A nanobody against a Bacteroidales DUF86 domain-containing protein

The surface this nanobody covered on its target, a DUF86 domain-containing protein from Bacteroidales, was mostly helical. Methionine, isoleucine and valine side chains formed a hydrophobic patch there, bordered by acidic residues and a proline-bearing loop. All structures and binding outcomes here were computed, and none came from measurement.

Target sequence: MRETAKDKGRLQHILSSIERVQEFTKGMSKEELVNDTLHLHATVYNVQIVGEAVYKLTKEFKESHTETPWRMIEKMRHILVHDYYQINLDILWIVINEDLPVLEEQIKKYISDFKE

Starting nanobody, numbered sequentially along the chain: QVQLVESGGGLVQAGGSLRLSCAASGRISSLYYMGWFRQAQGKEREFVATINWNSGSTYYTNSVKGRFTISRDDATNTVYLQMNSLKPEDTAIYYCAALKTPGYLSALDAGAYNYWGQGTQVTVSS

The predicted pose of the binder on its target:
Amino acid sequence: MRETAKDKGRLQHILSSIERVQEFTKGMSKEELVNDTLHLHATVYNVQIVGEAVYKLTKEFKESHTETPWRMIEKMRHILVHDYYQINLDILWIVINEDLPVLEEQIKKYISDFKE
Amino acid sequence: QVQLVESGGGLVQAGGSLRLSCAASGRISSLYYMGWFRQAQGKEREFVATINWNSGSTYYTNSVKGRFTISRDDATNTVYLQMNSLKPEDTAIYYCAALKTPGYLSALDAGAYNYWGQGTQVTVSS
């Protein structure tokens, strides 16, 4: 059983987590998100899941797709958490609006490149 | 399509200051971030600081926070790195880099950057 054959399912999981973040933040300003504890926590949870799911991709897959910043995405929890485990809301907002749309397009392309 | 020219490196005593400059030319309107990376002998190139080209927001690696300041002069398309309170561990070749894709996480990753300067040596003596 090839470990790289499982990467398609892992990519689909990453895509689902990105889509949930986009759904939860749809139509919201940064200030609205920060002041909506339920949406904020759901969003943070799914952003961190993206990092965990990327960690599970094979080293072989990540080395063949170097345009994606896999190492930084894997460290999502560390990047988002500040002193005393506080979430860096400015960085969270930037990741949602800059990194996730690009990653989504990359992940969709990578999924489409897999043979069934 | 983007050229980056660095200057300002040199030898300085610990506690001293240097200002690095990076002049950008070409198709600079397509940039999302410009930043500085450094590479000490025998080590991987590491992130130092970056500035979002549109918003002007700045980000730093922890070891330089409070000591280094990245800034931009819109009139000359030049990015500066003001380095104060320099330490021997800051000794490295410093590279200016420019990023064409959006993404804060990409801006921290040397592998994502599209354009690089030639590098300028910074040496901090004890």
């Amino acid at each position: 059983m090839r470990e790289t054959a499982k990467d398609k399912g892992r990519l689909q999981h990453i895509l689902s987590s990105i889509e949930r973040v986009q759904e939860f933040t749809k139509g919201m300003s940064k200030e609205e998100l920060v002041n909506d504890t339920l949406h904020l926590h759901a969003t943070v949870y799914n952003v961190q899941i993206v990092g965990e799911a990327v960690y599970k991709l094979t080293k072989e897959f990540k080395e063949s797709h170097t345009e994606t910043p896999w190492r930084m995405i894997e460290k999502m929890r560390h990047i988002l958490v500040h002193d005393y485990y506080q979430i860096n809301l400015d960085i969270l907002w930037i990741v949602i609006n800059e990194d996730l749309p690009v990653l989504e397009e990359q992940i969709k392309k990578y999924i489409s490149d897999f043979k069934e | 399509q983007v050229q980056l020219v660095e200057s300002g490196g040199g030898l300085v005593q610990a506690g001293g200051s240097l200002r690095l400059s990076c002049a950008a030319s070409g198709r600079i309107s397509s940039l999302y971030y410009m930043g500085w990376f450094r590479q000490a002998q025998g080590k991987e190139r590491e992130f130092v600081a970056t500035i979002n080209w549109n918003s002007g927001s700045t980000y730093y690696t922890n070891s330089v926070k409070g000591r280094f300041t990245i800034s931009r002069d819109d009139a000359t398309n030049t990015v500066y790195l003001q380095m104060n309170s320099l330490k021997p561990e800051d000794t490295a070749i410093y590279y200016c880099a420019a990023l064409k894709t959006p993404g804060y996480l990409s801006a921290l990753d040397a592998g994502a950057y599209n354009y690089w300067g030639q590098g300028t040596q910074v040496t901090v003596s004890s």

At the start, the binder's CDR3 loop lay across the patch, with its backbone at positions 103 to 105 hydrogen-bonded to target E98 and D99. Each mutant was made from, and compared with, the best design so far, called the reference. All changes were in the binder.

The first mutant, L105->I/L108->W/D109->F, altered CDR3, where L105 sat among target M72, I73, M76, V95 and D99, L108 touched target M72, and D109 touched target P69. In this variant, the predicted hold on the target was far weaker. No reliable bound arrangement emerged. The branched isoleucine or the large rings may have fitted poorly.

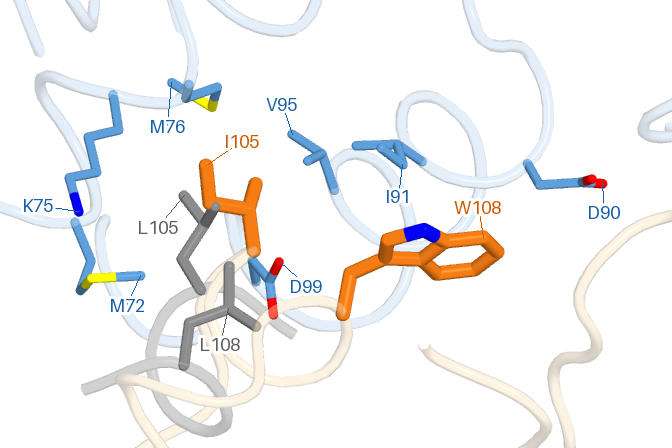
L105->I/L108->W near target M72, M76 and V95, with old side chains gray, new ones orange and target residues blue. Only one of the repeated predictions is pictured each time, with dashes for its possible hydrogen bonds; the text goes by what most predictions agree on, which may be fewer bonds.

G103->D/Y104->E replaced a glycine whose backbone bonded to target E98 and a tyrosine that rested against target I91 and I94. Given these changes, predicted binding dropped sharply. The binder could not be placed with confidence, plausibly because the new carboxylates were repelled by target E98 and D99.

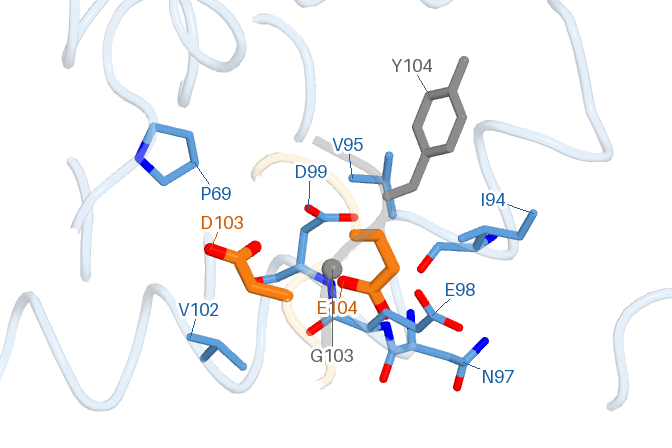
G103->D/Y104->E laid onto the reference pose, near target I94, E98 and D99.

L108->F/D109->R changed the residues touching target M72 and P69, respectively. Following this, the modelled complex showed greatly impaired binding. Its geometry was uncertain, though an arginine might have been unwelcome near target R71.

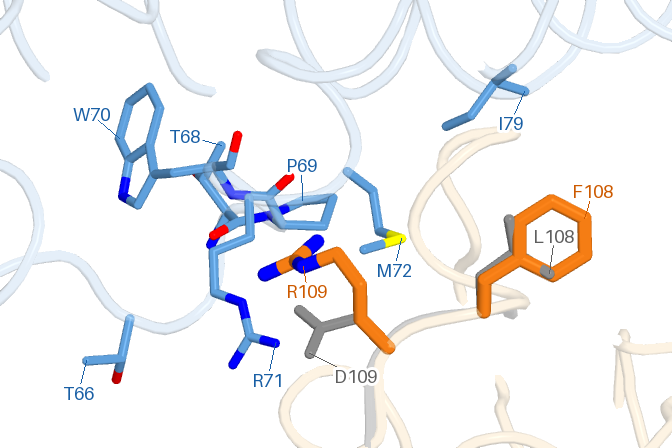
L108->F/D109->R laid onto the reference pose, near target P69, R71 and M72.

Y104->V/S106->Y exchanged the ring on target I91 and I94 and a serine that only grazed target P69 and D99. The pair amounted to a downgrade in predicted binding. Binder Y106 reached target P69 and the E67 backbone, but binder V104 lost target I91 and the backbone bond to E98. Binder P102 and D109 also lost contacts, suggesting that the loop sat less well overall.

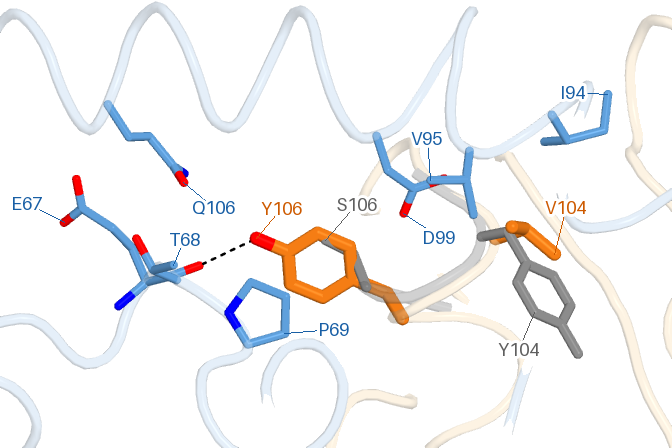
Y104->V/S106->Y beside target E67, P69, I94 and D99.

Y33->R/Y104->G replaced a CDR1 tyrosine hydrogen-bonded to target E98 and removed the ring lying on target I91 and I94. With these introduced, the prediction was tighter binding, and this mutant became the reference. The pose shifted: binder R33 formed a salt bridge with target E98, while G104 kept only the backbone bond to target D99. Binder Y32 and Y59 gained hydrogen bonds to target E98 and N88, respectively, and binder K65 formed a salt bridge with target D90. These polar contacts may have outweighed the lost packing.

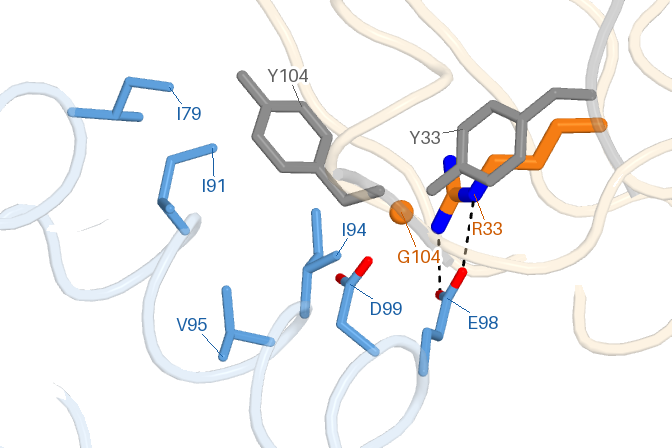
Y33->R/Y104->G beside target I91, I94, E98 and D99.

N52->D/L105->A/L108->E altered a CDR2 asparagine bonded to target E98, the leucine in the hydrophobic patch, and the leucine now touching target I79. In this variant, the computed hold was much weaker. No dependable pose was found. Stripping hydrophobic side chains while adding acids near an acidic surface probably worked against it.

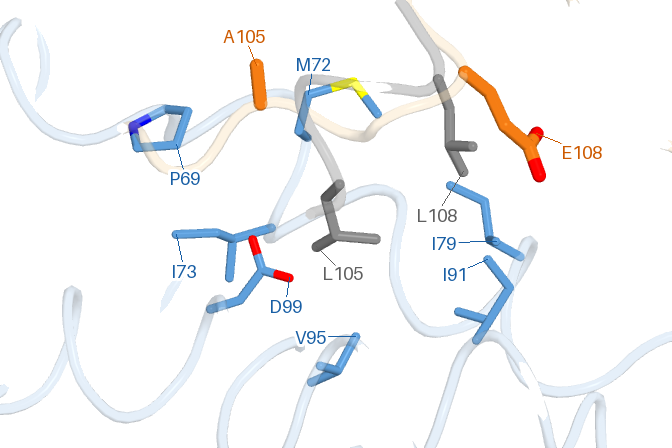
L105->A/L108->E laid onto the reference pose, near target M72, I79 and V95.

R33->Y/G104->F/A112->R changed the arginine paired with target E98, the glycine bonded to target D99, and a CDR3 alanine with no lasting contact. Given these changes, predicted binding rose, making this the reference. Binder Y33 again bonded to target E98, and F104 covered target I91 and I94, with backbone bonds to E98 and D99. Binder R112 lay against target P69 and hydrogen-bonded to the backbone of T66 and E67. Arginine suits exposed backbone carbonyls, and this foothold, together with the restored ring, probably more than repaid the contacts lost by binder Y32, Y59 and K65.

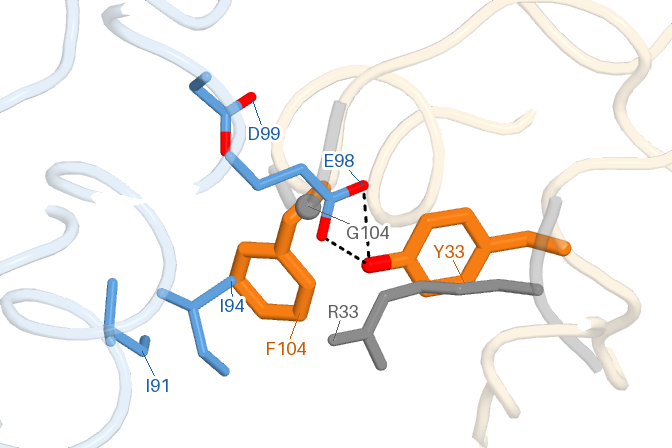
R33->Y/G104->F beside target I91, I94, E98 and D99.

Y33->W/L105->A replaced the tyrosine bonded to target E98 and the leucine against target I73, M76, V95 and D99. Afterwards, the complex showed severely impaired binding in the prediction. Binder W33 touched target I94 instead of E98, and A105 kept its backbone bond but packed only against target M72. A missing hydroxyl and an underfilled patch were both plausible costs.

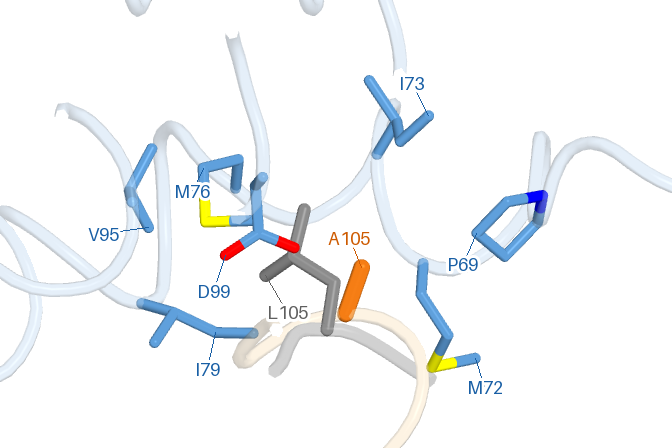
L105->A among target M72, I73, M76 and V95.

Y59->M/L108->Y changed a CDR2 tyrosine on target I91 and the leucine on target M72. This was a large downgrade to expected binding. Binder M59 touched target D90, I91 and I94, and Y108 stayed on target M72, so the local contacts did not explain it. Elsewhere, target E98 gained a bond from binder N52 but lost binder Y33's packing and F104's backbone bond, which may have mattered.

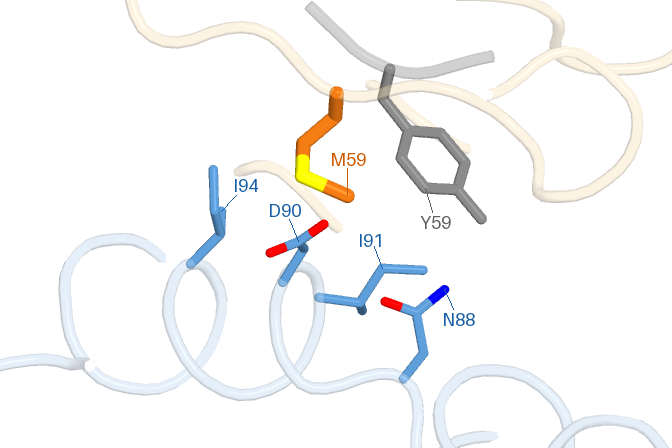
Y59->M beside target N88, D90, I91 and I94.

F104->L/S106->P/R112->L replaced the ring on target I91 and I94, the serine brushing target P69, and the arginine holding the target loop. Introducing them gave far looser predicted binding, with no trustworthy placement. Leucine cannot make arginine's side-chain hydrogen bonds, and proline may have distorted CDR3.

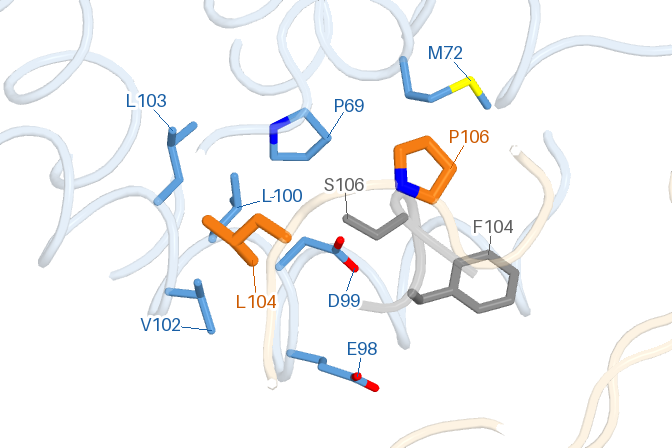
F104->L/S106->P laid onto the reference pose, near target P69, E98 and D99.

F104->Y/S106->N added a hydroxyl to the ring on target I91 and I94 and enlarged the serine near target P69. In this variant, the predicted hold was stronger, and it became the reference. Binder Y104 kept the phenylalanine's contacts, while N106 settled against target P69. Binder N52 bonded to target E98 and Y59 moved from target I91 to D90 and I94, although binder L105 lost target M76 and V95. Closer contact with the target loop may have helped, but neither change was tested alone.

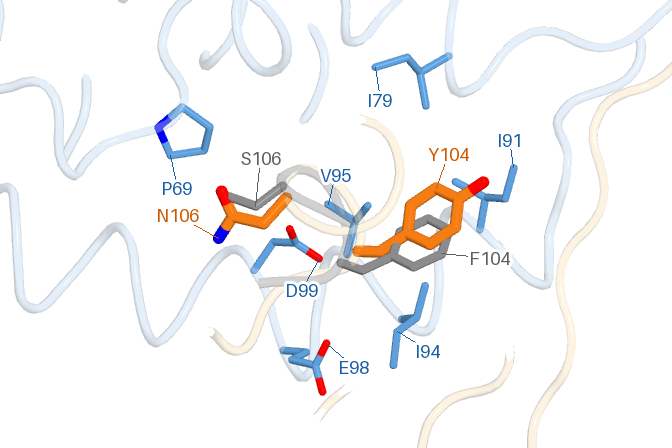
F104->Y/S106->N beside target P69, I91, I94 and E98.

N52->H/P102->D/L105->F altered the asparagine bonded to target E98, a CDR3 proline on target E98 and V102, and the leucine in the patch. Given these, computed binding fell steeply. Binder F105 touched more of the patch, but H52 lost the hydrogen bond, D102 brought negative charge close to target E98, and binder G103 lost its backbone bond there. Disruption around that glutamate probably outweighed any added packing.

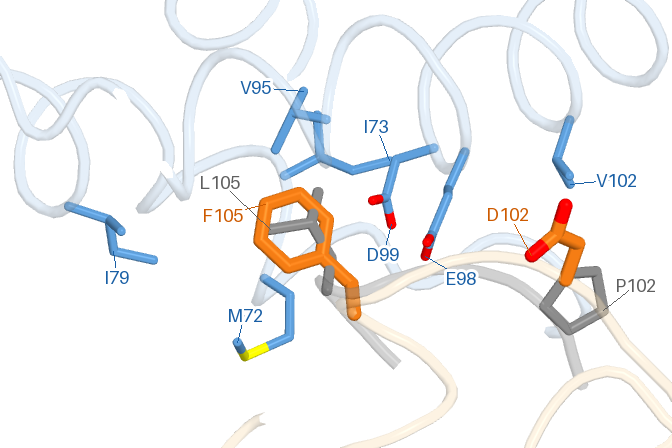
P102->D/L105->F beside target M72, V95, E98 and V102.

Y59->H/Y104->K replaced the tyrosines that together covered target D90, I91 and I94. Following this, modelled binding was heavily impaired, and the pose was unresolved. Despite the acids nearby, lysine may have been a poor partner for the isoleucines.

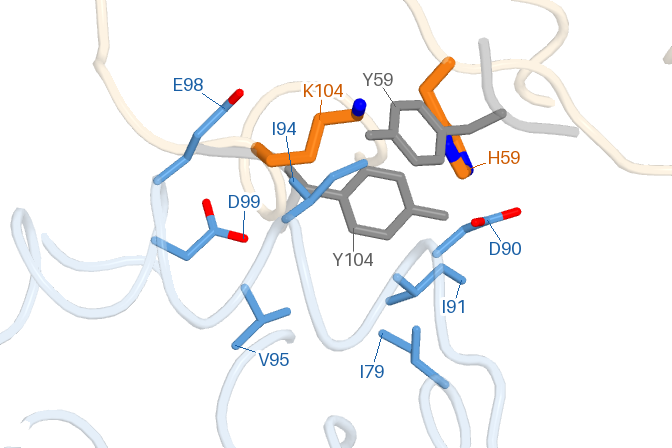
Y59->H/Y104->K beside target D90, I91 and I94.

Y59->L/L105->Y/R112->Y changed the tyrosine on target D90 and I94, the leucine in the patch, and the arginine bonded to the backbone of target T66, E67 and T68. The set was a major downgrade to predicted binding. No convincing complex formed, perhaps because a hydroxyl faced the hydrophobic patch while the arginine's bonds were removed.

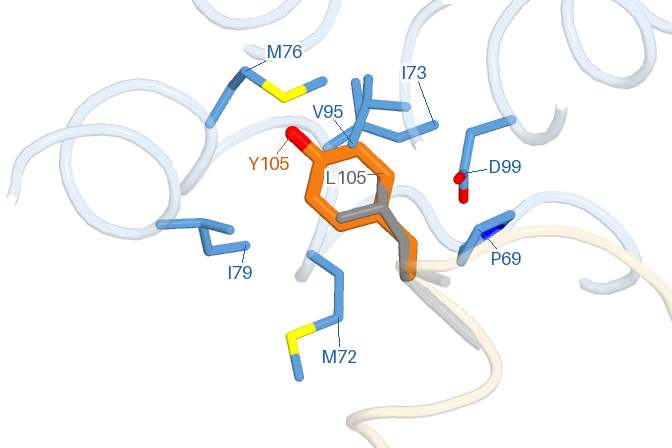
L105->Y laid onto the reference pose, among target M72, I73, M76 and V95.

L108->M/D109->I replaced the leucine on target M72 and I79 and an aspartate now salt-bridged to target R71. With these introduced, expected binding was looser. Both new side chains touched target M72, but the salt bridge was gone, and binder N106 and R112 lifted off target P69. The added hydrophobic contact apparently did not compensate.

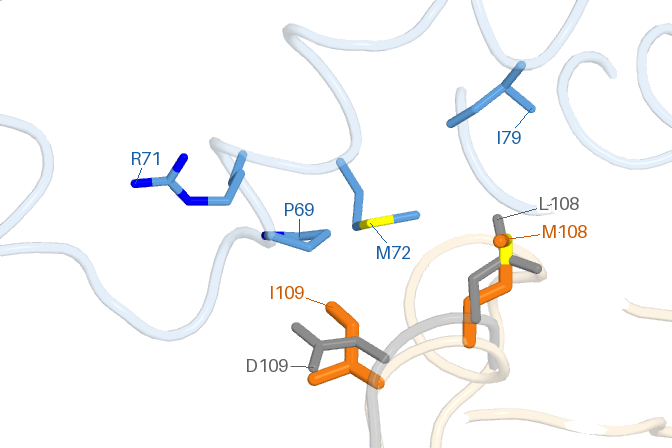
L108->M/D109->I beside target P69, R71, M72 and I79.

Y33->G/L108->R changed the tyrosine on target E98 and the leucine on target M72 and I79. In this variant, the modelled hold was far weaker. Binder G33 made no lasting contact, and R108 kept only target M72. Binder Y32 reached target E98, but binder N52 and G103 lost their bonds to it, suggesting that the network around the glutamate had loosened.

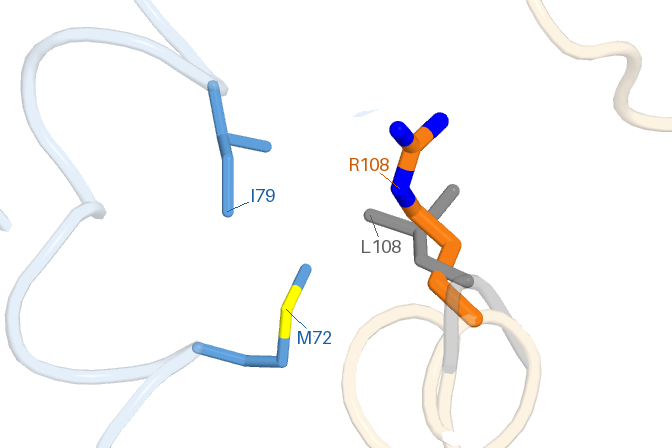
L108->R beside target M72 and I79.

Y59->L/R112->H replaced the ring on target D90 and I94 and the arginine along target T66 to P69. Given this pair, predicted binding dropped greatly. Binder L59 only skimmed target I94, H112 held the target loop but missed T68, and binder Y104 lost its backbone bond to target E98. The shorter side chains may have lacked the reach to secure both edges of the site.

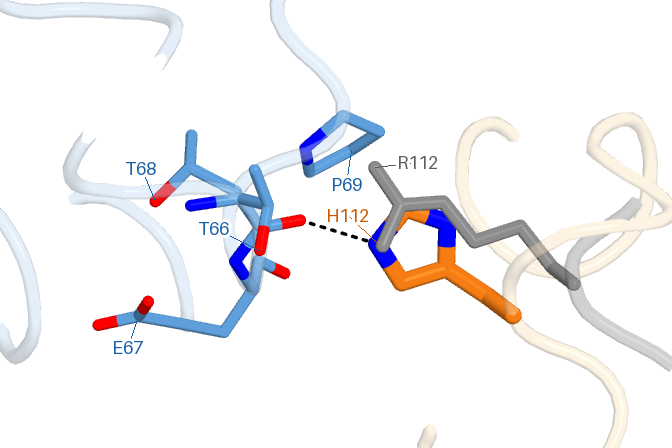
R112->H beside target T66, E67, T68 and P69.

Y59->F/Y104->R/D109->Y altered the tyrosines over target D90, I91 and I94 and the aspartate paired with target R71. Following these changes, computed binding was badly impaired. The binder's position was uncertain, but putting charge on the isoleucines and removing the salt bridge were likely liabilities.

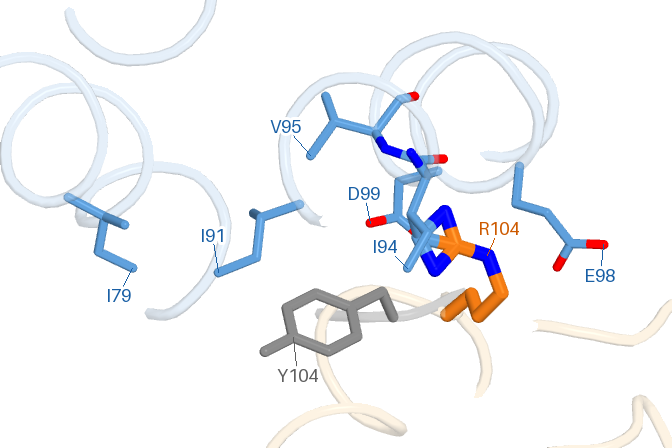
Y104->R beside target I91, I94, E98 and D99.

The best design was the reference produced by F104->Y/S106->N. Because positions 33 and 104 had returned to tyrosine, it differed from the start only by S106->N/A112->R. It was predicted to bind far better than the start, with a confidently modelled interface.

Final sequence: QVQLVESGGGLVQAGGSLRLSCAASGRISSLYYMGWFRQAQGKEREFVATINWNSGSTYYTNSVKGRFTISRDDATNTVYLQMNSLKPEDTAIYYCAALKTPGYLNALDAGRYNYWGQGTQVTVSS

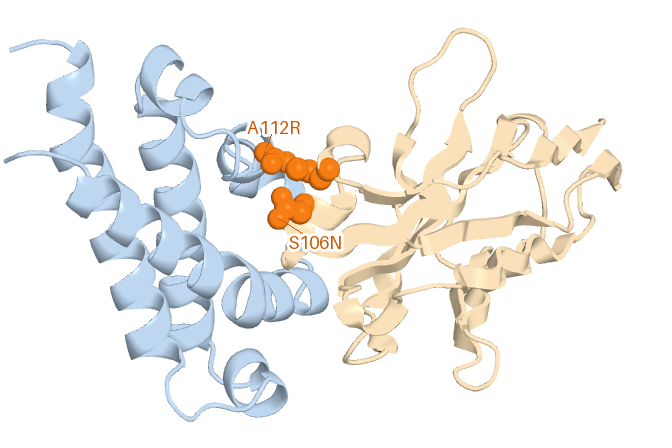
The final complex, with the target pale blue, the binder pale orange and the side chains from S106->N/A112->R as orange spheres.

The predictions favored a binder that surrounded target E98 with hydrogen bonds from its own Y33, N52 and CDR3 backbone, and that bonded through the same backbone to target D99. They favored leucines at binder 105 and 108 over the hydrophobic patch, tyrosine at 59, and an aromatic ring at 104 against target I91 and I94, although glycine there was accommodated alongside binder R33 in a shifted pose. At the edge, they favored binder N106 and R112 against the target's T66 to P69 loop, with binder D109 paired to target R71. They disfavored mutants that put acids near target E98 and D99, placed charge at binder 104, or replaced binder Y59, L105, L108 or D109. Since those changes always came with others, each caution rested on combinations rather than on a single residue.